# A helical minibinder against a GST C-terminal domain-containing protein

The starting design is a 69-residue minibinder that sets two helices against a GST C-terminal domain-containing protein from Oscillatoriales. The structures and binding outcomes described here are all computer predictions, not measurements.

Target sequence, possibly one domain of the protein: MISFYQRLQKIKEKPGLYIGYPSVSDLFIFLCGYRRACQDMGLTLSDEELQFHEFQPWLQKRFRLSTSASWAKIILLYSSDENHAFQMFFELLEEFLKSRSQIDKIGEKLEEKQIVQTSFS

Starting design: SKRAIYKAIYDVLKVEEERLWDMLFGGKSGLSKKERREAKAELRAVLRELHELQILIKQEEEAEEEEEQ

Structure prediction before any mutation:
């Protein structure tokens, strides 16, 4: 079984196969459905999924904002459209992962450039 | 009190936040490209102000606790 971040990388590479279009909102819905299916099957959260739960508060701190809205809506709010926000999610994810582990090679699976800063439009 | 004033403003801004999220992403959209851009800018400002109000409220709560000594 592939890991959570490996699954995200596959979606990034071929969004049409998994979500139909490179849309951050559709990605969020897909991940919600994935988690619900895992719960219905009695699967517990992996270490990567547990780590990913910290992405939301990390993002809010990074942008210095307070909201009950999801990370998908936050990123969409700071992006020009759904496609741009989809790309920005993976750039922000890479930044997040680097901040959480210095010995971990998870960032290499994302294969994203490090130069992405927060994007405002 | 200052804390009560900040909380009242916070509550008003939370209502505005919900309205803006719904207007932008609630599926009932008649916004022009310009109106959408303006609403997004307004929402970003509201979220930042909510963050600042949370900080102010926390500071006032801590000050009040110290004074109860």
């Amino acid at each position: 079984m592939i890991s959570f971040y490996q699954r995200l990388q596959k979606i990034k590479e071929k969004p049409g196969l998994y979500i139909g279009y490179p849309s951050v909102s559709d990605l969020f819905i897909f991940l919600c459905g994935y988690r619900r299916a895992c719960q219905d099957m009695g699967l517990t959260l992996s270490d990567e999924e547990l780590q990913f739960h910290e992405f939301q508060p990390w993002l809010q701190k990074r942008f210095r904002l307070s909201t009950s809205a999801s990370w998908a809506k936050i990123i969409l709010l700071y992006s020009s459209d759904e496609n741009h926000a989809f790309q920005m999610f993976f750039e922000l994810l890479e930044e997040f992962l680097k901040s959480r582990s210095q010995i971990d090679k998870i960032g290499e699976k994302l294969e994203e450039k490090q130069i992405v800063q927060t994007s405002f439009s | 009190s200052k804390r009560a004033i900040y909380k009242a403003i916070y509550d008003v801004l939370k209502v505005e936040e919900e309205r803006l999220w719904d207007m932008l992403f609630g599926g009932k959209s008649g916004l022009s490209k310009k109106e959408r851009r303006e609403a997004k800018a307004e929402l970003r400002a509201v979220l930042r102000e909510l963050h600042e109000l949370q900080i102010l409220i926390k500071q006032e709560e801590e000050a009040e606790e110290e004074e109860e000594q």

On the binder's first helix, Glu17 hydrogen-bonds to and rests against target Thr67. Trp21 lies across target Ala69, Lys73 and Leu77, and Phe25 meets target Leu76.

On the second helix, Lys40, Leu43 and Arg44 gather around target Leu77. Lys40 hydrogen-bonds to the backbone of target Leu76 and Ser79, and Arg44 to that of target Leu77 while also touching target Tyr78. Farther along, this helix follows a target loop. Leu47 sits against target Leu65 and Thr67 and shares a backbone hydrogen bond with target Ser66. His51 covers target Arg64 and Leu65, and Gln54 hydrogen-bonds to target Ser66.

Every change is made to the binder. Each mutant is built from and compared with the baseline, the best design up to that point.

(1) Grafting Glu17→Asp onto the baseline is predicted to loosen its grip greatly. The mutant has no reliable placement on the target. Aspartate keeps the charge but is one methylene shorter, so its carboxylate may be badly positioned for the hydrogen bond to target Thr67.

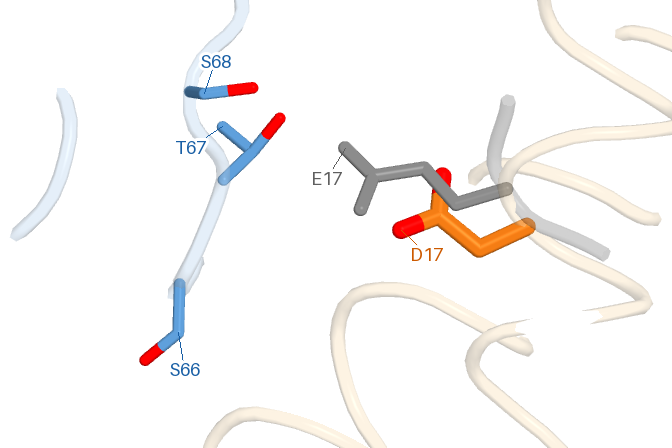
Glu17→Asp, with the old side chain in gray, the new one in orange, and target Ser66, Thr67 and Ser68 in blue. These views use one predicted model apiece and draw its polar contacts as dashes; the text counts only contacts that most of the models share.

(2) Carrying Phe25→Arg and Arg44→Phe, the binder is expected to bind far worse than the baseline. No dependable complex emerges. One change puts a charge where a ring met target Leu76, and the other removes the side chain that bonded to the target backbone at Leu77. Either could be responsible.

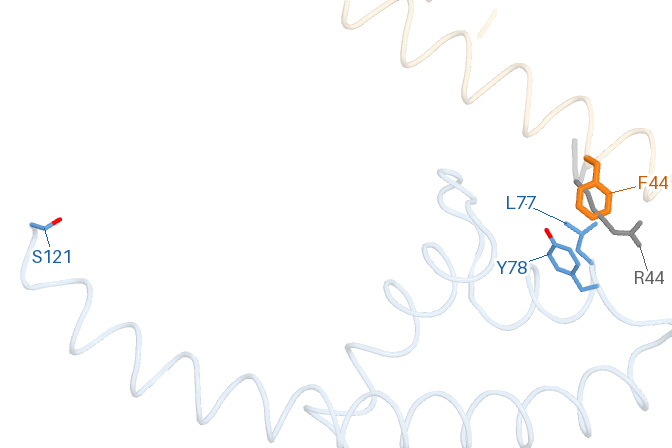
Arg44→Phe beside target Leu77 and Tyr78.

(3) The pair Glu17→Arg and Arg44→Trp is flagged for a large predicted loss of affinity. The charge facing target Thr67 is reversed, and a bulky indole replaces the flexible chain beside target Leu77 and Tyr78. The binder's position becomes uncertain, and the two effects cannot be separated.

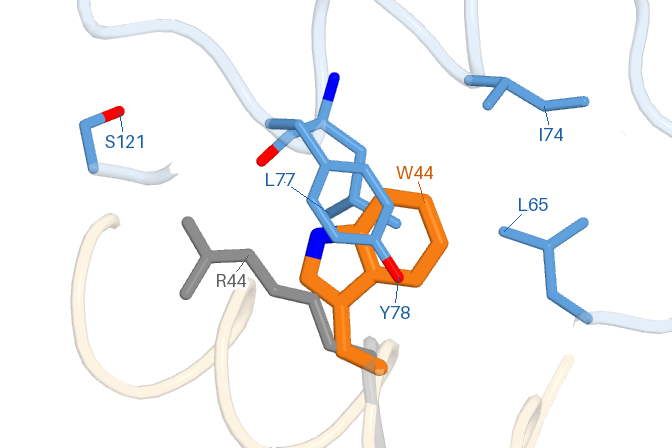
Arg44→Trp, overlaid on the baseline pose, with target Leu65, Ile74, Leu77 and Tyr78.

(4) Computation places Leu47→Trp far below the baseline. Leucine fits against target Leu65 and Thr67, where the two backbones come close enough to hydrogen-bond. The mutant settles into no clear pose, plausibly because so close an approach leaves little room for an indole.

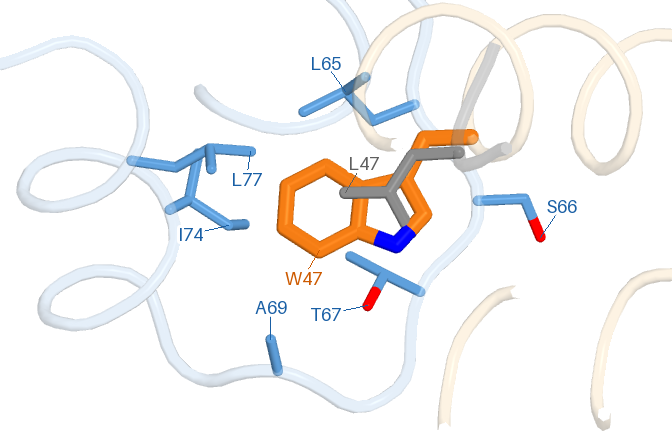
Leu47→Trp among target Leu65, Ser66, Thr67 and Leu77.

(5) On a first computed look, Leu47→Asn seems to hurt binding severely. Again the complex is poorly defined. Asparagine is near leucine in size, which suggests that the contact with target Leu65 and Thr67 needs a nonpolar surface as well as a suitable volume.

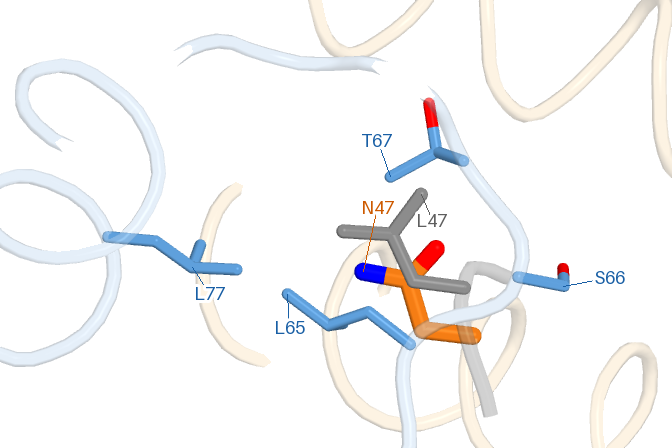
Leu47→Asn facing target Leu65, Ser66 and Thr67.

(6) Relative to the baseline, Glu17→Asp with Leu47→Met is predicted to disfavor complex formation strongly. Both original side chains touch target Thr67, and their replacements cannot be placed reliably. Since Asp17 alone produces a large loss, this mutant says little about methionine.

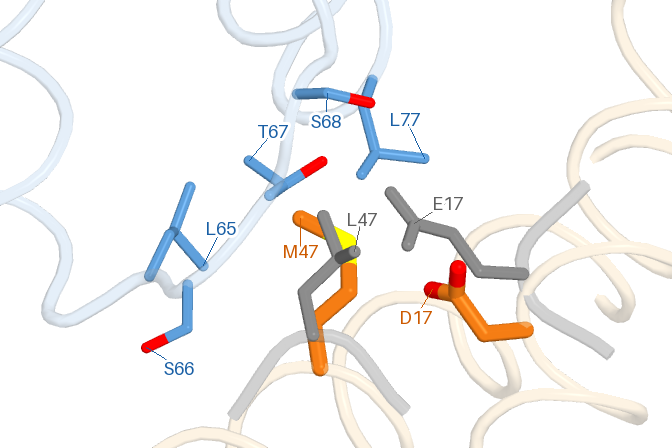
Leu47→Met and Glu17→Asp along the target loop from Leu65 to Ser68.

(7) Introducing Trp21→Asp and Arg44→Ile greatly weakens the modelled grip. Asp21 forms a salt bridge with target Lys73 but gives up the indole's broad contact. Ile44 still touches target Leu77 and Tyr78, without arginine's hydrogen bond. Elsewhere, Phe25 gains contact with target Lys73 and Leu77, while Glu17 stops resting against target Thr67. The new ion pair apparently cannot repay the combined losses.

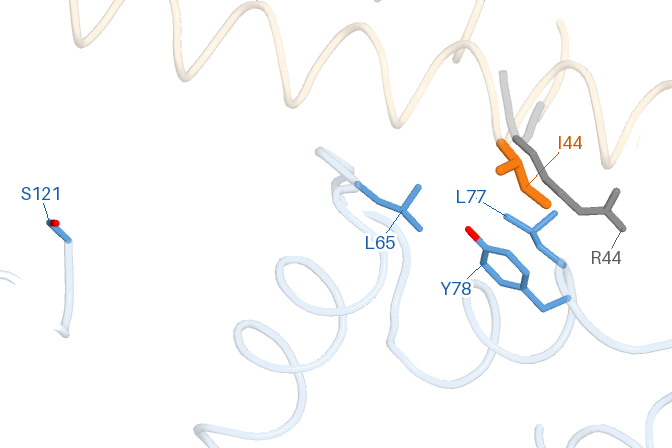
Arg44→Ile near target Leu65, Leu77 and Tyr78.

(8) Carrying Glu17→Ser, the binder is predicted to bind worse than the baseline. Serine, probably too short to reach target Thr67, keeps no lasting contact. The loss is milder than with aspartate, so reach is not the whole explanation: a misplaced charge may cost more than a missing hydrogen bond.

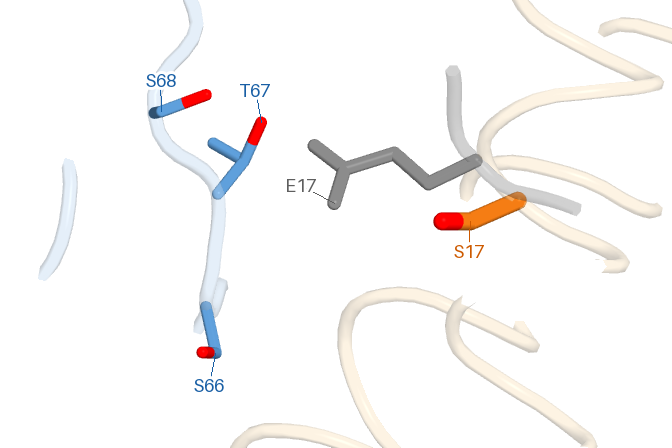
Glu17→Ser opposite target Ser66, Thr67 and Ser68.

(9) Phe25→Trp registers as roughly neutral for predicted affinity. The larger ring keeps the contact with target Leu76 and extends to target Leu77. The site seems to accept either aromatic group without rewarding the extra surface, and Phe25 stays.

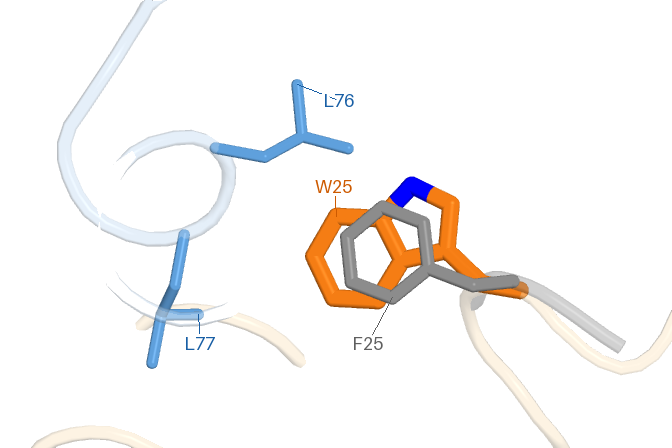
Phe25→Trp beside target Leu76 and Leu77.

(10) The calculation puts Lys14→Asn with Gln54→Leu below the baseline. Lys14 only grazes target Ser68, and Asn14 has no persistent partner. Leu54 brushes target Ser66, whose hydrogen bond now comes from His51. Meanwhile Leu47 loses its backbone bond to target Ser66 and its contact with target Thr67. This altered seating on the loop may explain the decline, though neither change is isolated.

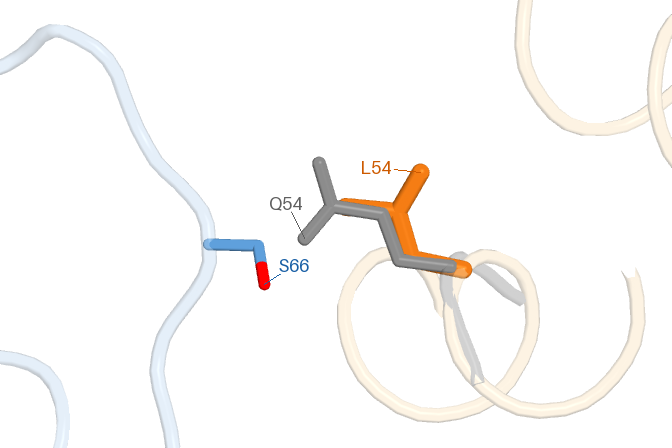
Gln54→Leu next to target Ser66.

(11) Glu17→Gln with Gln54→Asn appears to harm predicted binding badly. Both new amides keep their hydrogen bonds, to target Thr67 and Ser66 respectively, and His51 adds one to target Ser66. However, neither residue 17 nor Leu47 now lies snugly against target Thr67, and the backbone bond of Leu47 is gone. Close fit may matter more here than side-chain hydrogen bonds.

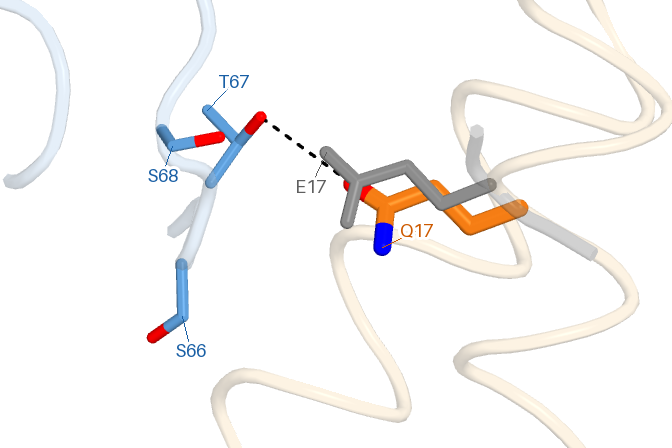
Glu17→Gln near target Ser66, Thr67 and Ser68.

(12) Compared with the baseline, Leu47→Ser with Leu50→Asn is expected to make the complex much less favorable. No trustworthy arrangement is found. Leu50 only skims target Ser66, so losing the nonpolar contact of Leu47 is the likelier cause, in keeping with mutant 5.

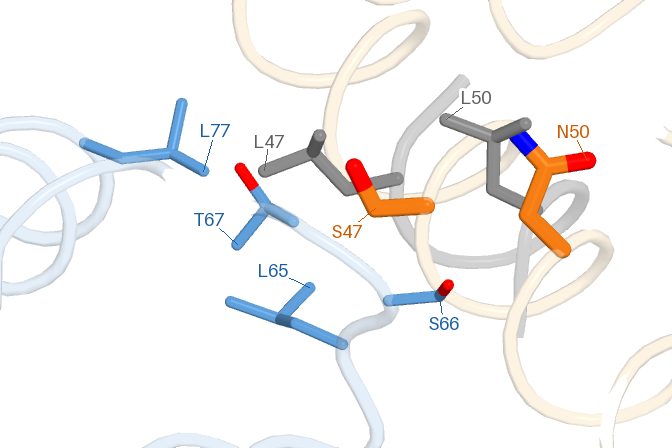
Leu47→Ser and Leu50→Asn with target Leu65, Ser66 and Thr67.

(13) Grafting His51→Tyr onto the baseline improves its predicted grip. Tyrosine lies against target Arg64 and Leu65 just as histidine does, so the contacts alone do not explain the gain. Its larger ring may cover their aliphatic portions more fully. This mutant becomes the baseline.

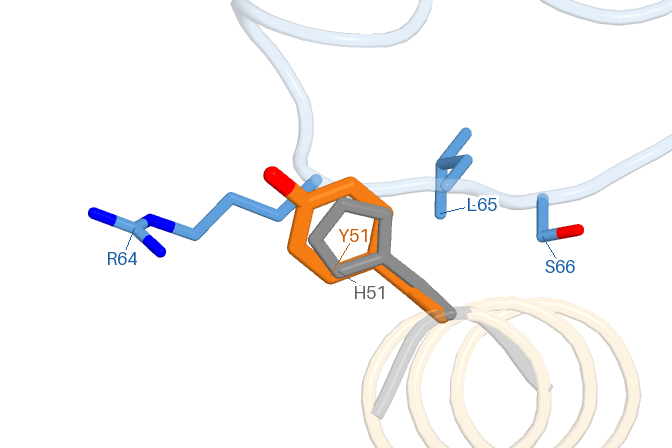
His51→Tyr beside target Arg64, Leu65 and Ser66.

(14) With Arg44→Tyr, the binder is computed to bind worse than the new baseline. Tyrosine keeps the contacts with target Leu77 and Tyr78 and reaches target Leu65, while binder Arg48 settles against target Arg64 and Leu65. The hydrogen bond to the target backbone is lost, and a rigid ring may fit too poorly to make up for it.

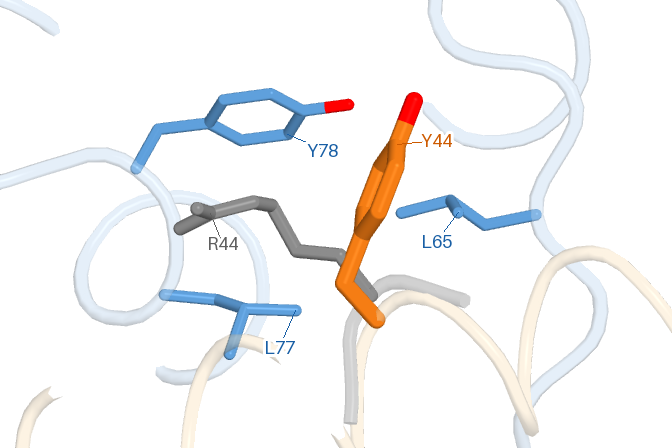
Arg44→Tyr among target Leu65, Leu77 and Tyr78.

(15) Gln54→Ser signals little or no shift in predicted affinity. The shorter side chain gives up the hydrogen bond to target Ser66 and finds no steady substitute. That bond therefore looks dispensable, and its loss alone is unlikely to explain mutant 10. The baseline keeps Gln54.

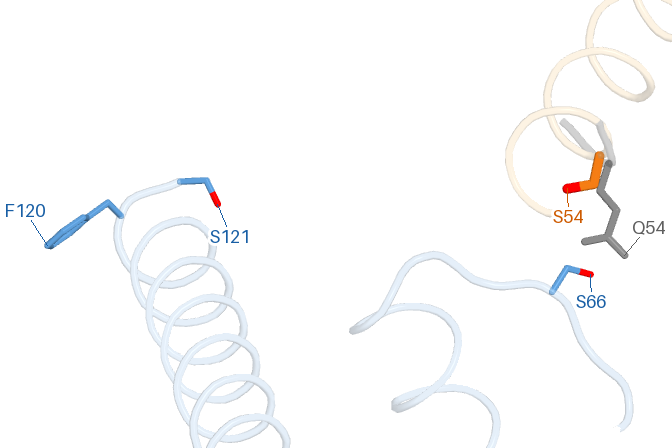
Gln54→Ser with target Ser66, Phe120 and Ser121.

(16) Modelling places Arg44→Leu with Arg48→Lys above the baseline. Leu44 forgoes the bond to the target backbone but touches target Leu65, Leu77 and Tyr78. Arg48 only brushes target Phe63, Arg64, Leu65 and Tyr78, whereas Lys48 rests on target Leu65. Tyr44 reaches the same partners as Leu44, so a compact aliphatic shape may suit this hydrophobic patch better, although the credit cannot be divided between the changes. Both are carried forward.

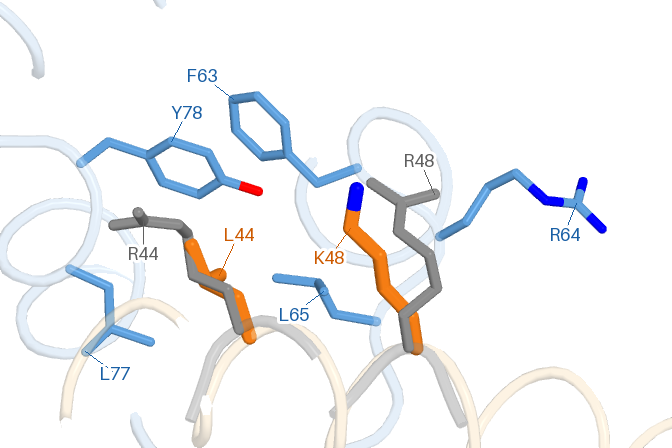
Arg44→Leu and Arg48→Lys with target Phe63, Arg64, Leu65, Leu77 and Tyr78.

(17) Tyr51→Val with Gln54→Thr seems to hurt predicted binding severely. The mutant has no well-defined pose. Valine removes the ring covering target Arg64 and Leu65, and both new residues are β-branched, which tends to destabilize helices. Since position 54 tolerates serine, the lost ring is the stronger suspect.

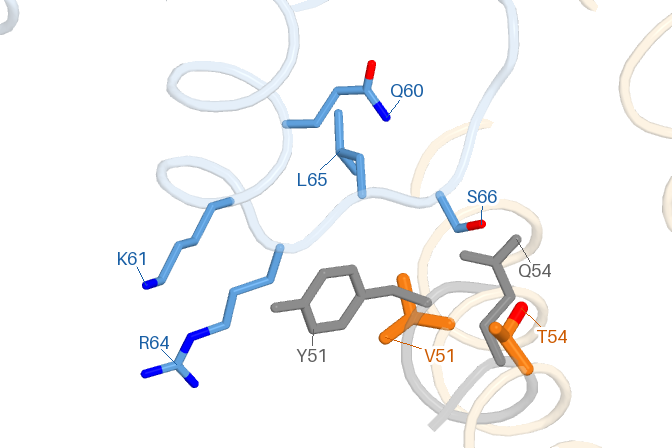
Tyr51→Val and Gln54→Thr near target Arg64, Leu65 and Ser66.

The best design overall is mutant 16, which combines His51→Tyr, Arg44→Leu and Arg48→Lys and is predicted to bind far better than the starting design. Its confidently modelled interface keeps most of the original contacts. It also shows binder Glu52 in a salt bridge with target Arg64, and Phe25 touching target Lys73.

Final design: SKRAIYKAIYDVLKVEEERLWDMLFGGKSGLSKKERREAKAELLAVLKELYELQILIKQEEEAEEEEEQ

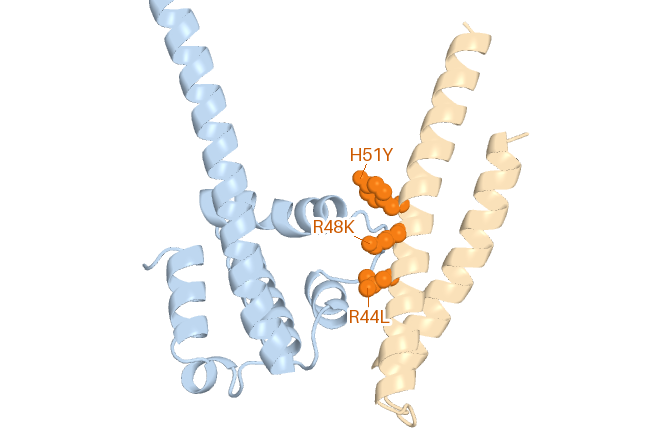
The final complex, with the target in pale blue, the binder in pale orange, and the changed side chains Leu44, Lys48 and Tyr51 as orange spheres.

The predictions favor a binder that fits closely along the target loop from Arg64 to Thr67 and covers the hydrophobic surface around target Leu77. At the loop, they prefer glutamate at binder position 17, leucine at 47 and tyrosine at 51, while position 54 can do without its hydrogen bond. Around target Leu65, Leu77 and Tyr78, they favor Leu44 paired with Lys48. Position 25 accepts phenylalanine or tryptophan. Trp21, Lys40 and Leu43 complete the interface, though none is tested alone.

The predictions disfavor a shorter side chain at 17, a polar or very bulky one at 47, and tyrosine at 44. On the weaker evidence of paired changes, they also discourage other aromatics at 44 and removing the rings at 21, 25 or 51. Added contacts do not by themselves improve predicted binding, least of all when Leu47 loses its close seat on the target loop.